The target is a HIT domain-containing protein from Actinomycetes.

Target sequence: MFNHEPDGYRCPFCRVLAGIDDEANTQRDIVLRTADAAALIAPRWWPNNHGHVLVVPTAHHENLYDLPDRYGHAVHDVVRRVAVAMRDSYGCDGVSTRQHNEPAGDQDVWHHHVHVFPRYVGDDLHGSTPYERFVPG

Starting nanobody, numbered sequentially along the chain: QVQLQESGGGLVQPGGSLRLSCIASGRTFNLVQMGWFRQVPGKERTFVSGIFHLFDFTYYVNSVKGRFTISRDRAKNTVYLQMNSLKPEDTAVYYCAAEDAATGKIYWGQGTQVTVSS

This is the structural model for those sequences.
Amino acid sequence: MFNHEPDGYRCPFCRVLAGIDDEANTQRDIVLRTADAAALIAPRWWPNNHGHVLVVPTAHHENLYDLPDRYGHAVHDVVRRVAVAMRDSYGCDGVSTRQHNEPAGDQDVWHHHVHVFPRYVGDDLHGSTPYERFVPG
Amino acid sequence: QVQLQESGGGLVQPGGSLRLSCIASGRTFNLVQMGWFRQVPGKERTFVSGIFHLFDFTYYVNSVKGRFTISRDRAKNTVYLQMNSLKPEDTAVYYCAAEDAATGKIYWGQGTQVTVSS
């Protein structure tokens, strides 16, 4: 519903979940996988919010509007697990989630994904610009 | 501030094994990941292996995959690199690194020499 993906869209999340590595995503970025959702190390991190993770449904659904309840619930469960693990692992002061729909909503990959950010008092997430994290190898 | 102390390097025959340790001290609560890099004289440091602290997810450069294993002991603030089936090309100074999630600052240890000599 209100779709923007072009015909023949090569979805990076579908590809990595299917075992196909490419320049943007690799198998080694998947840190948690369930039947219906997966958590991936984000390719870009904000300066004061390193360790940012993306949570996606394992099936291709472009946006929030038509996301089946099954996948919505699965994504939410993984988001919760990631957020709790961030608090325990990073000692962050809080967690923010963000989800974008359509170009005006800042969506740039046509597969539903939720950002999970570790947050720190004064981190200026909204006032800073992300960069490609160093990917060894 | 985070301080990293490596140990476990040494001289070993090809096909042998070594286990490196890296103890982190100081403000270690905000680390997003830790890992190992290595450096041959006259060359830049290159990545070897890392552990992402969320779910202890591990990753490796292809040349060491299947031979090296990274792990950590959360209670001891220690990361290990088990190096098996060592080859002469693994000879290098091995550095531990840790990354702060809140600042992105990377902390480095002093390095430990690994020499694989036939």

All structures and binding outcomes here are computational predictions, and none has been measured.

## A101Y + A102F

We begin in the nanobody's CDR3. A101 makes a backbone-to-backbone hydrogen bond with target H50 and rests against target Y90, while A102 touches target Y120. With both replaced, predicted affinity is much lower, and the starting design remains the current lead. The variant cannot be placed reliably on the target. Perhaps these rings crowd a loop that lies close to the surface, though we cannot separate their effects.

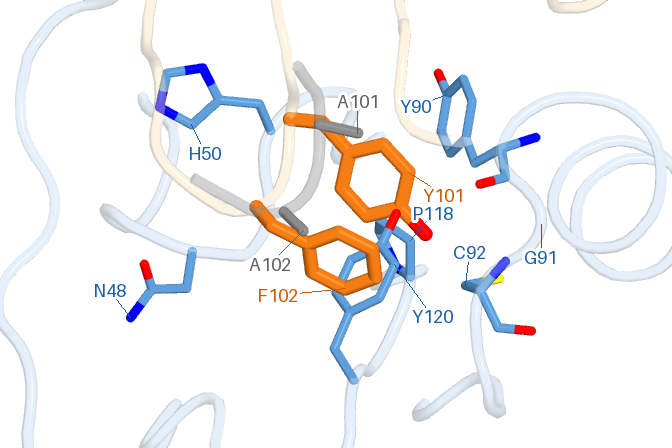
A101Y + A102F laid onto the starting pose near target H50, Y90 and Y120, with old side chains gray, new ones orange and target residues blue. Throughout, dashed lines are the polar contacts of just the one model drawn; the text counts only contacts that most of the models share.

## V32M

In CDR1, V32 leans on target Y90. Methionine here gives a poorer predicted binder, so valine stays. The modelled pose is too uncertain to explain why.

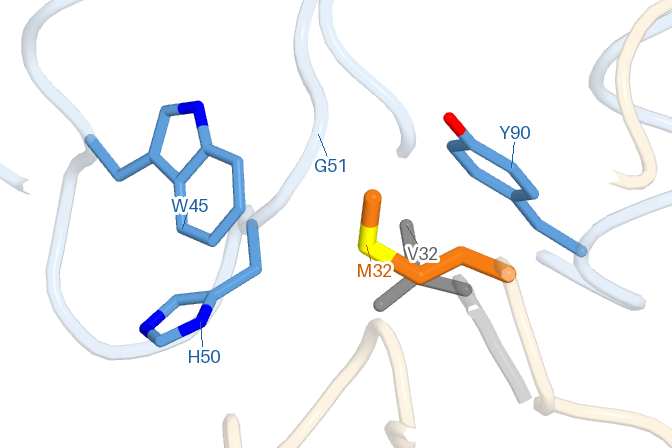
V32M near target W45, H50, G51 and Y90.

## Q33R

Its CDR1 neighbor Q33 only grazes target W45. Arginine is predicted to impair binding severely and is dropped. No dependable pose emerges, so we can only guess that its length or charge is hard to accommodate.

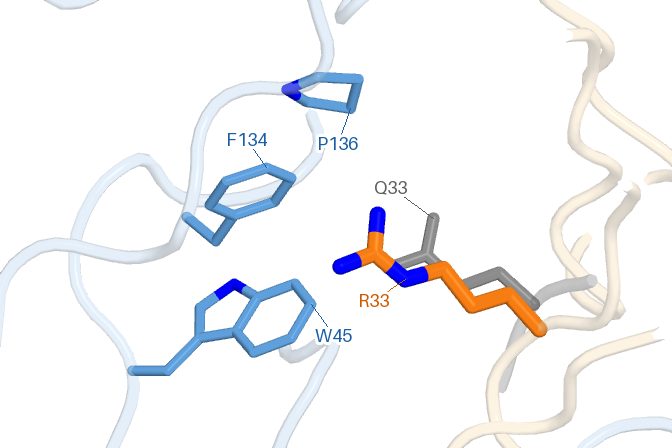
Q33R near target W45, F134 and P136.

## D100H

Back in CDR3, D100 brushes target H50. The replacement is predicted to be neutral and is not kept. Histidine makes the same faint contact, and despite some shifts elsewhere, the acidic side chain seems to contribute little.

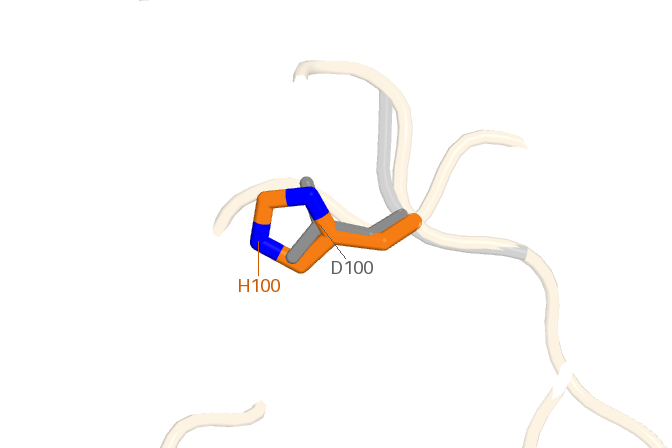
D100H, with no target residue close enough to be drawn.

## A102K + I106W

Also in CDR3, A102 touches target Y120, and I106 has no consistent partner. With this pair, predicted affinity is higher, and the variant becomes the current lead. K102 still meets Y120, and W106 now reaches target F134. Elsewhere, nanobody N30 and L54 gain contacts while F52 loses some. The new aromatic packing is a plausible benefit, but either replacement could be responsible.

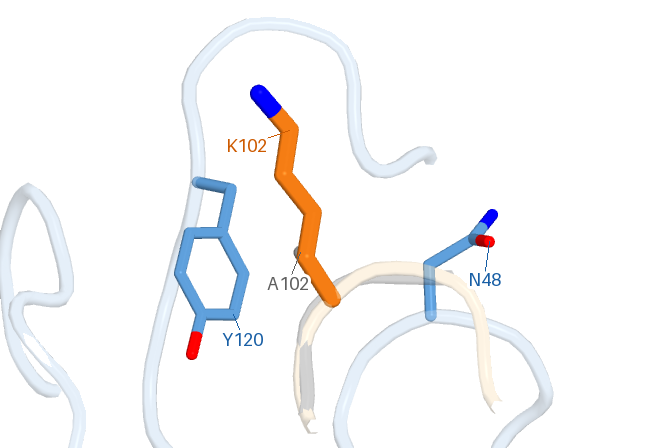
A102K near target N48 and Y120.

## V32M with K102 and W106

We try methionine at CDR1 position 32 on the new lead, where valine still rests against target Y90. The variant is a far poorer predicted binder and is set aside. Its placement is again unreliable, leaving the cause unknown.

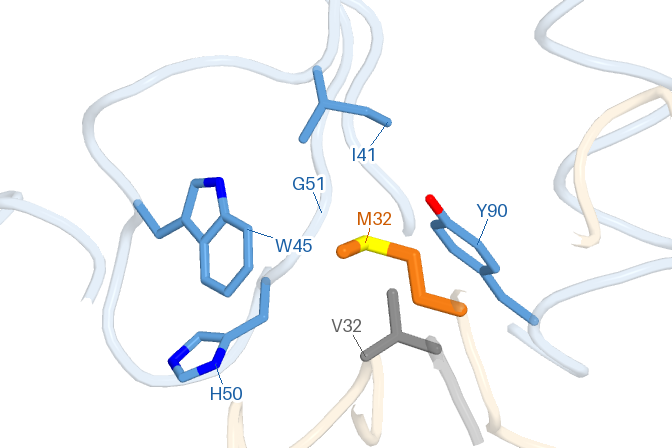
V32M near target I41, W45, H50, G51 and Y90.

## F52Y + K102P

F52, in CDR2, lies against target I41 and W45, and K102, in CDR3, against target Y120. Together these replacements are predicted to improve binding, and both carry forward. Y52 contacts target V31 and I41 and hydrogen-bonds to target D29 and R133. P102 gives up Y120, but its backbone bonds to target H50. Tyrosine seems suited to a spot where hydrophobic and charged residues meet, although we cannot divide the credit.

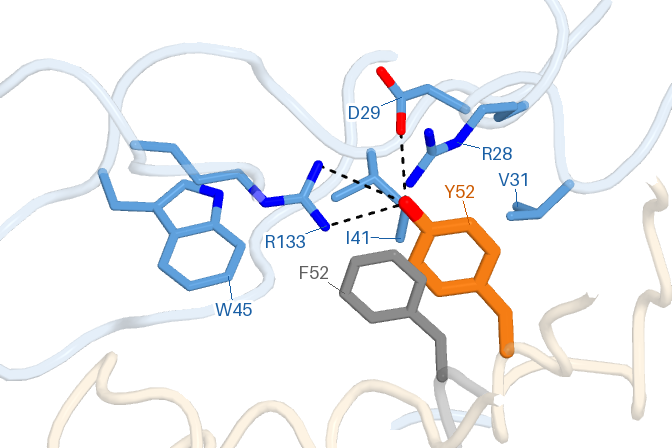
F52Y among target D29, V31, I41 and R133.

## F57T

Further along CDR2, F57 covers target I30 and V31. Threonine is predicted to be beneficial, giving us a new lead. It keeps the V31 contact and adds a hydrogen bond to that residue's backbone. A small polar side chain can satisfy an exposed backbone group as a phenyl ring cannot, which probably explains the gain.

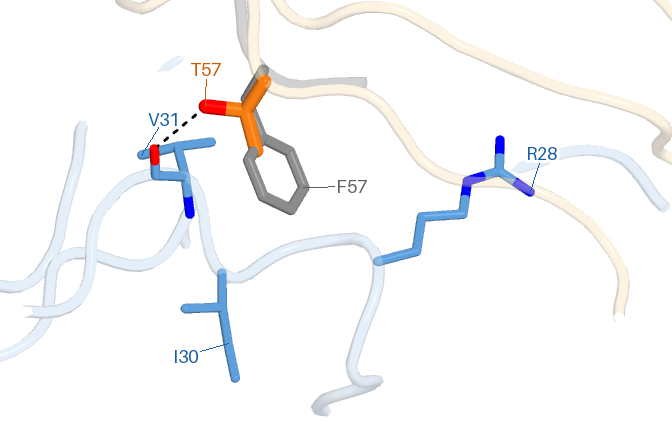
F57T beside target R28, I30 and V31.

## H53N + G104W

Both original residues hydrogen-bond through their backbones: H53 in CDR2 to target S89, and G104 in CDR3 to target H50. Predicted affinity is far lower with the pair, so neither is kept. N53 merely touches S89, while W104 spreads over target W45, H50, Y131 and E132. Both backbone bonds are gone, as are those from nanobody N30 to target Y90 and nanobody Y52 to target R133. The added bulk apparently cannot make up for these losses.

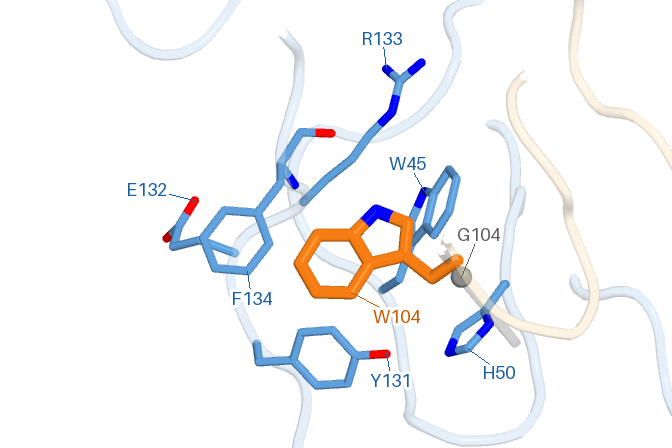
G104W near target W45, H50, Y131 and E132.

## V32I + F55Y

V32, in CDR1, now touches target W45 and Y90. F55, in CDR2, nestles between target V31 and L32 on a strand and R81, V82 and A85 on a helix. This variant is a poorer predicted binder, and the current lead stands. I32 extends to target H50 and G51, while nanobody N30 loses its bond to Y90. Y55 bonds to the backbone of R81 and V82 but leaves V31. A hydroxyl may fit this largely hydrophobic site poorly, though isoleucine could equally be responsible.

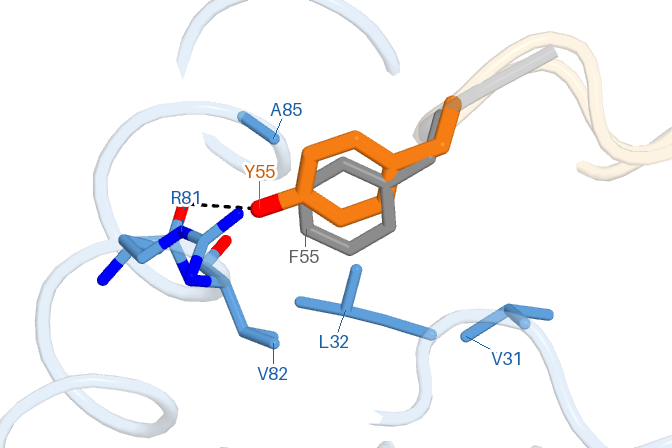
F55Y among target V31, L32, R81, V82 and A85.

## Y52F + T103I

Y52, in CDR2, contacts target R28, V31 and I41 and hydrogen-bonds to target D29 and R133. T103, in CDR3, just skims target H50. The combination is predicted to be strongly deleterious and is discarded. I103 gains a backbone bond to H50, but F52 retains only V31 and I41. Losing the hydroxyl is a likely cost, although the isoleucine's share is unknown.

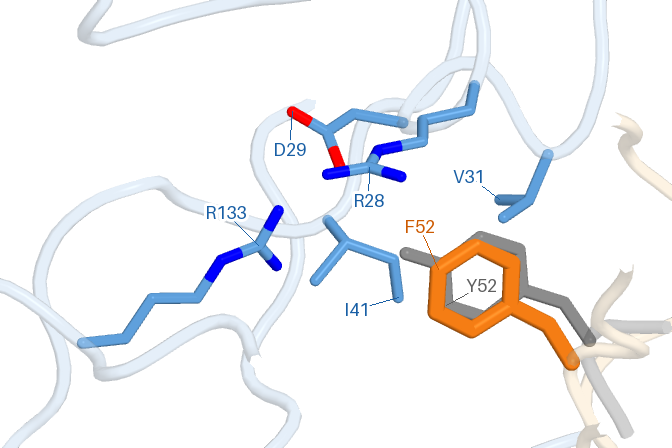
Y52F near target D29, V31, I41 and R133.

## V32M with Y52, T57 and P102

We return to V32 in CDR1, set against target W45 and Y90. This time methionine leaves predicted affinity about the same, and we retain valine. M32 also reaches target H50 and G51, while nanobody E99 loses touch with W45 and nanobody W106 loses a bond to the backbone of target F134. Methionine's effect seems to depend on the surrounding design, and it shows no predicted benefit in any of these settings.

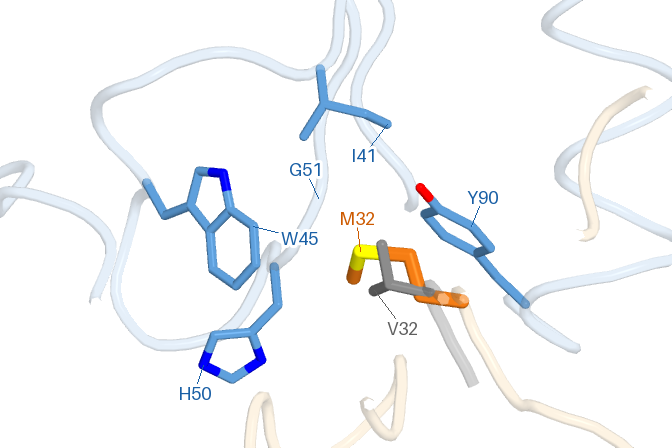
V32M among target W45, H50, G51 and Y90.

## N30D + L54H

In CDR1, N30 touches target Y90 and hydrogen-bonds to its backbone. In CDR2, L54 fits against target A85, M86 and Y90. These replacements are predicted to impair binding greatly, and the lead is unchanged. D30 loses the hydrogen bond, perhaps because aspartate lacks asparagine's donor group. H54 bonds to target S89 but leaves M86, and nanobody Y52 and H53 lose hydrogen bonds. Polarity in leucine's hydrophobic site may contribute too.

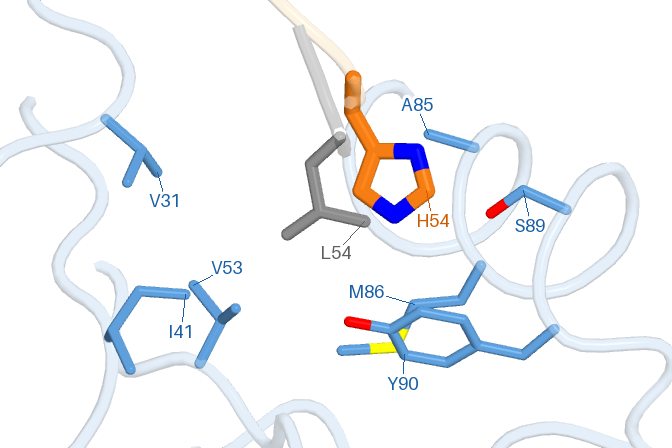
L54H near target A85, M86, S89 and Y90.

## G104L

Now we change CDR3's G104 alone, whose backbone bonds to target H50. The result is a much poorer predicted binder, so glycine stays. Leucine touches target W45, H50 and Y131, but the backbone bond disappears. Nanobody H53 also loses its bond to target S89, and nanobody A101 leaves target Y90. As with tryptophan, a bulky side chain seems to disturb the close fit that glycine allows.

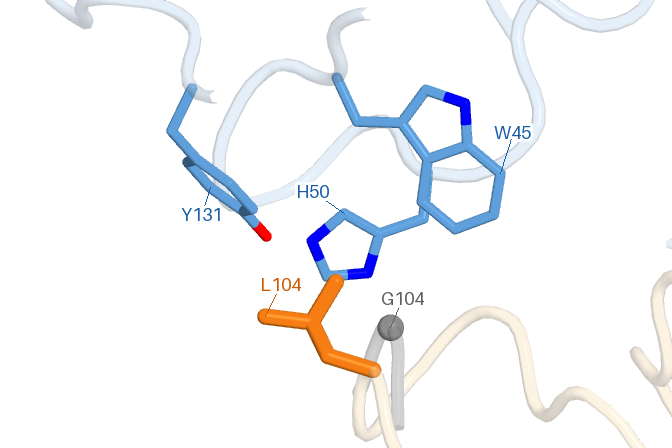
G104L near target W45, H50 and Y131.

## P102R

P102, in CDR3, holds target H50 through a backbone hydrogen bond. With arginine, predicted affinity is higher, and this becomes the current lead. R102 preserves that bond and regains contact with target Y120. Its long, flat-ended side chain is well suited to lying against an aromatic ring, and having both interactions probably accounts for the gain.

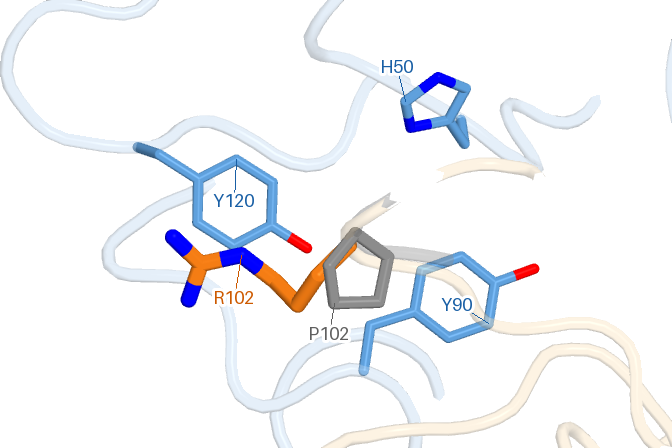
P102R near target H50, Y90 and Y120.

## L54M

L54, in CDR2, sits against target A85, M86 and Y90. Methionine is predicted to be neutral, and leucine is retained. M54 meets the same residues, suggesting that a similar hydrophobic chain serves equally well. Nanobody Y52 trades its bonds to target D29 and R133 for one to the backbone of target R28, so its exact partners may be flexible.

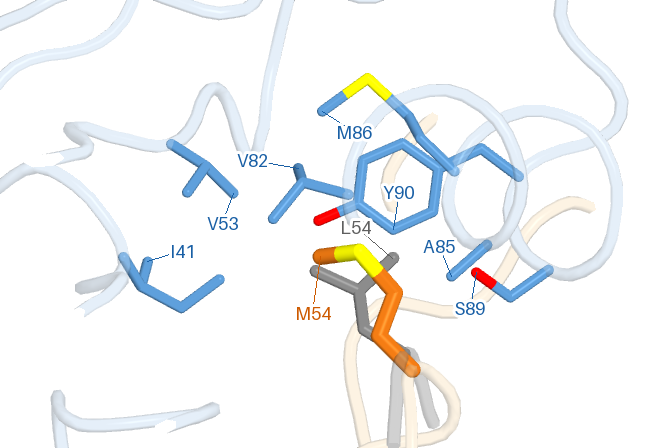
L54M beside target A85, M86 and Y90.

## L54E + R102L

L54 occupies that same CDR2 site by target A85, M86 and Y90, while R102 in CDR3 engages target H50 and Y120. Predicted affinity is far lower for this variant, which is not kept. E54 loses M86, L102 keeps the H50 bond but loses Y120, and nanobody Y52 releases target D29. Placing a charge in a hydrophobic site is probably costly, though the change at 102 may also matter.

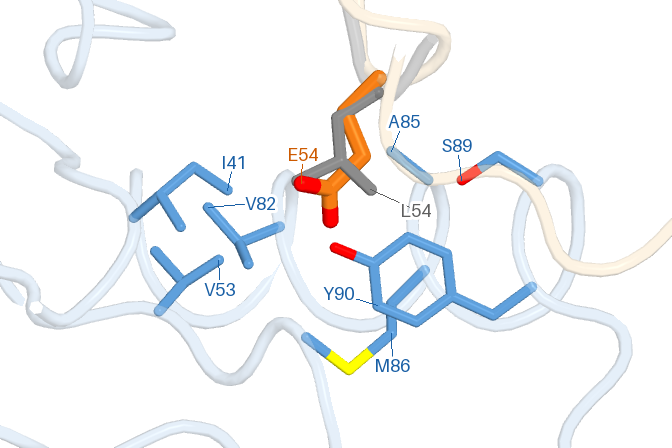
L54E near target A85, M86 and Y90.

## What the predictions favor

The best design carries F52Y + F57T + A102R + I106W. It is a far better predicted binder than the starting nanobody, with a confidently modelled interface.

Final sequence: QVQLQESGGGLVQPGGSLRLSCIASGRTFNLVQMGWFRQVPGKERTFVSGIYHLFDTTYYVNSVKGRFTISRDRAKNTVYLQMNSLKPEDTAVYYCAAEDARTGKWYWGQGTQVTVSS

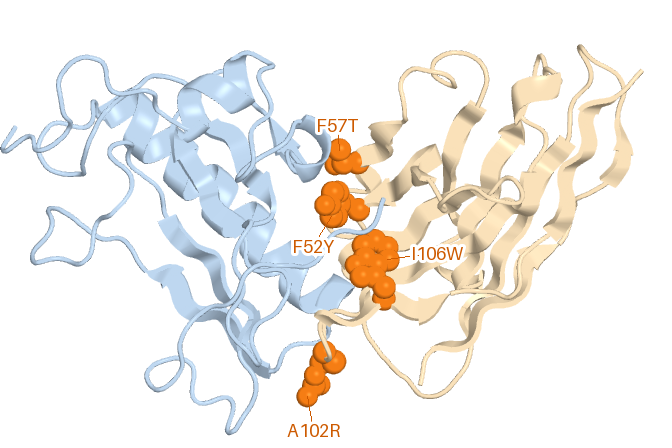
The final complex, with the target pale blue, the nanobody pale orange and side chains that differ from the start as orange spheres.

In CDR2, the predictions favor hydrophobic side chains toward the target's helix: leucine or methionine at 54 against A85, M86 and Y90, and phenylalanine at 55 beside V31, L32 and V82. Nearby, they favor hydroxyl groups, with tyrosine at 52 facing target D29 and R133 and threonine at 57 bonding to the backbone of target V31.

In CDR3, they favor a backbone held close to target H50, with alanine at 101 and glycine at 104. Arginine at 102 reaches target Y120, and tryptophan at 106 covers target F134 and P136. In CDR1, asparagine at 30 and valine at 32 engage target Y90. The support for nanobody positions 30, 52, 55, 101 and 106 comes only from paired replacements, so it is less certain.

The predictions argue against bulk at nanobody position 104, arginine at 33, larger side chains at 32 and, more tentatively, polar or charged residues at 54. Extra contacts tend not to pay when they displace backbone hydrogen bonds.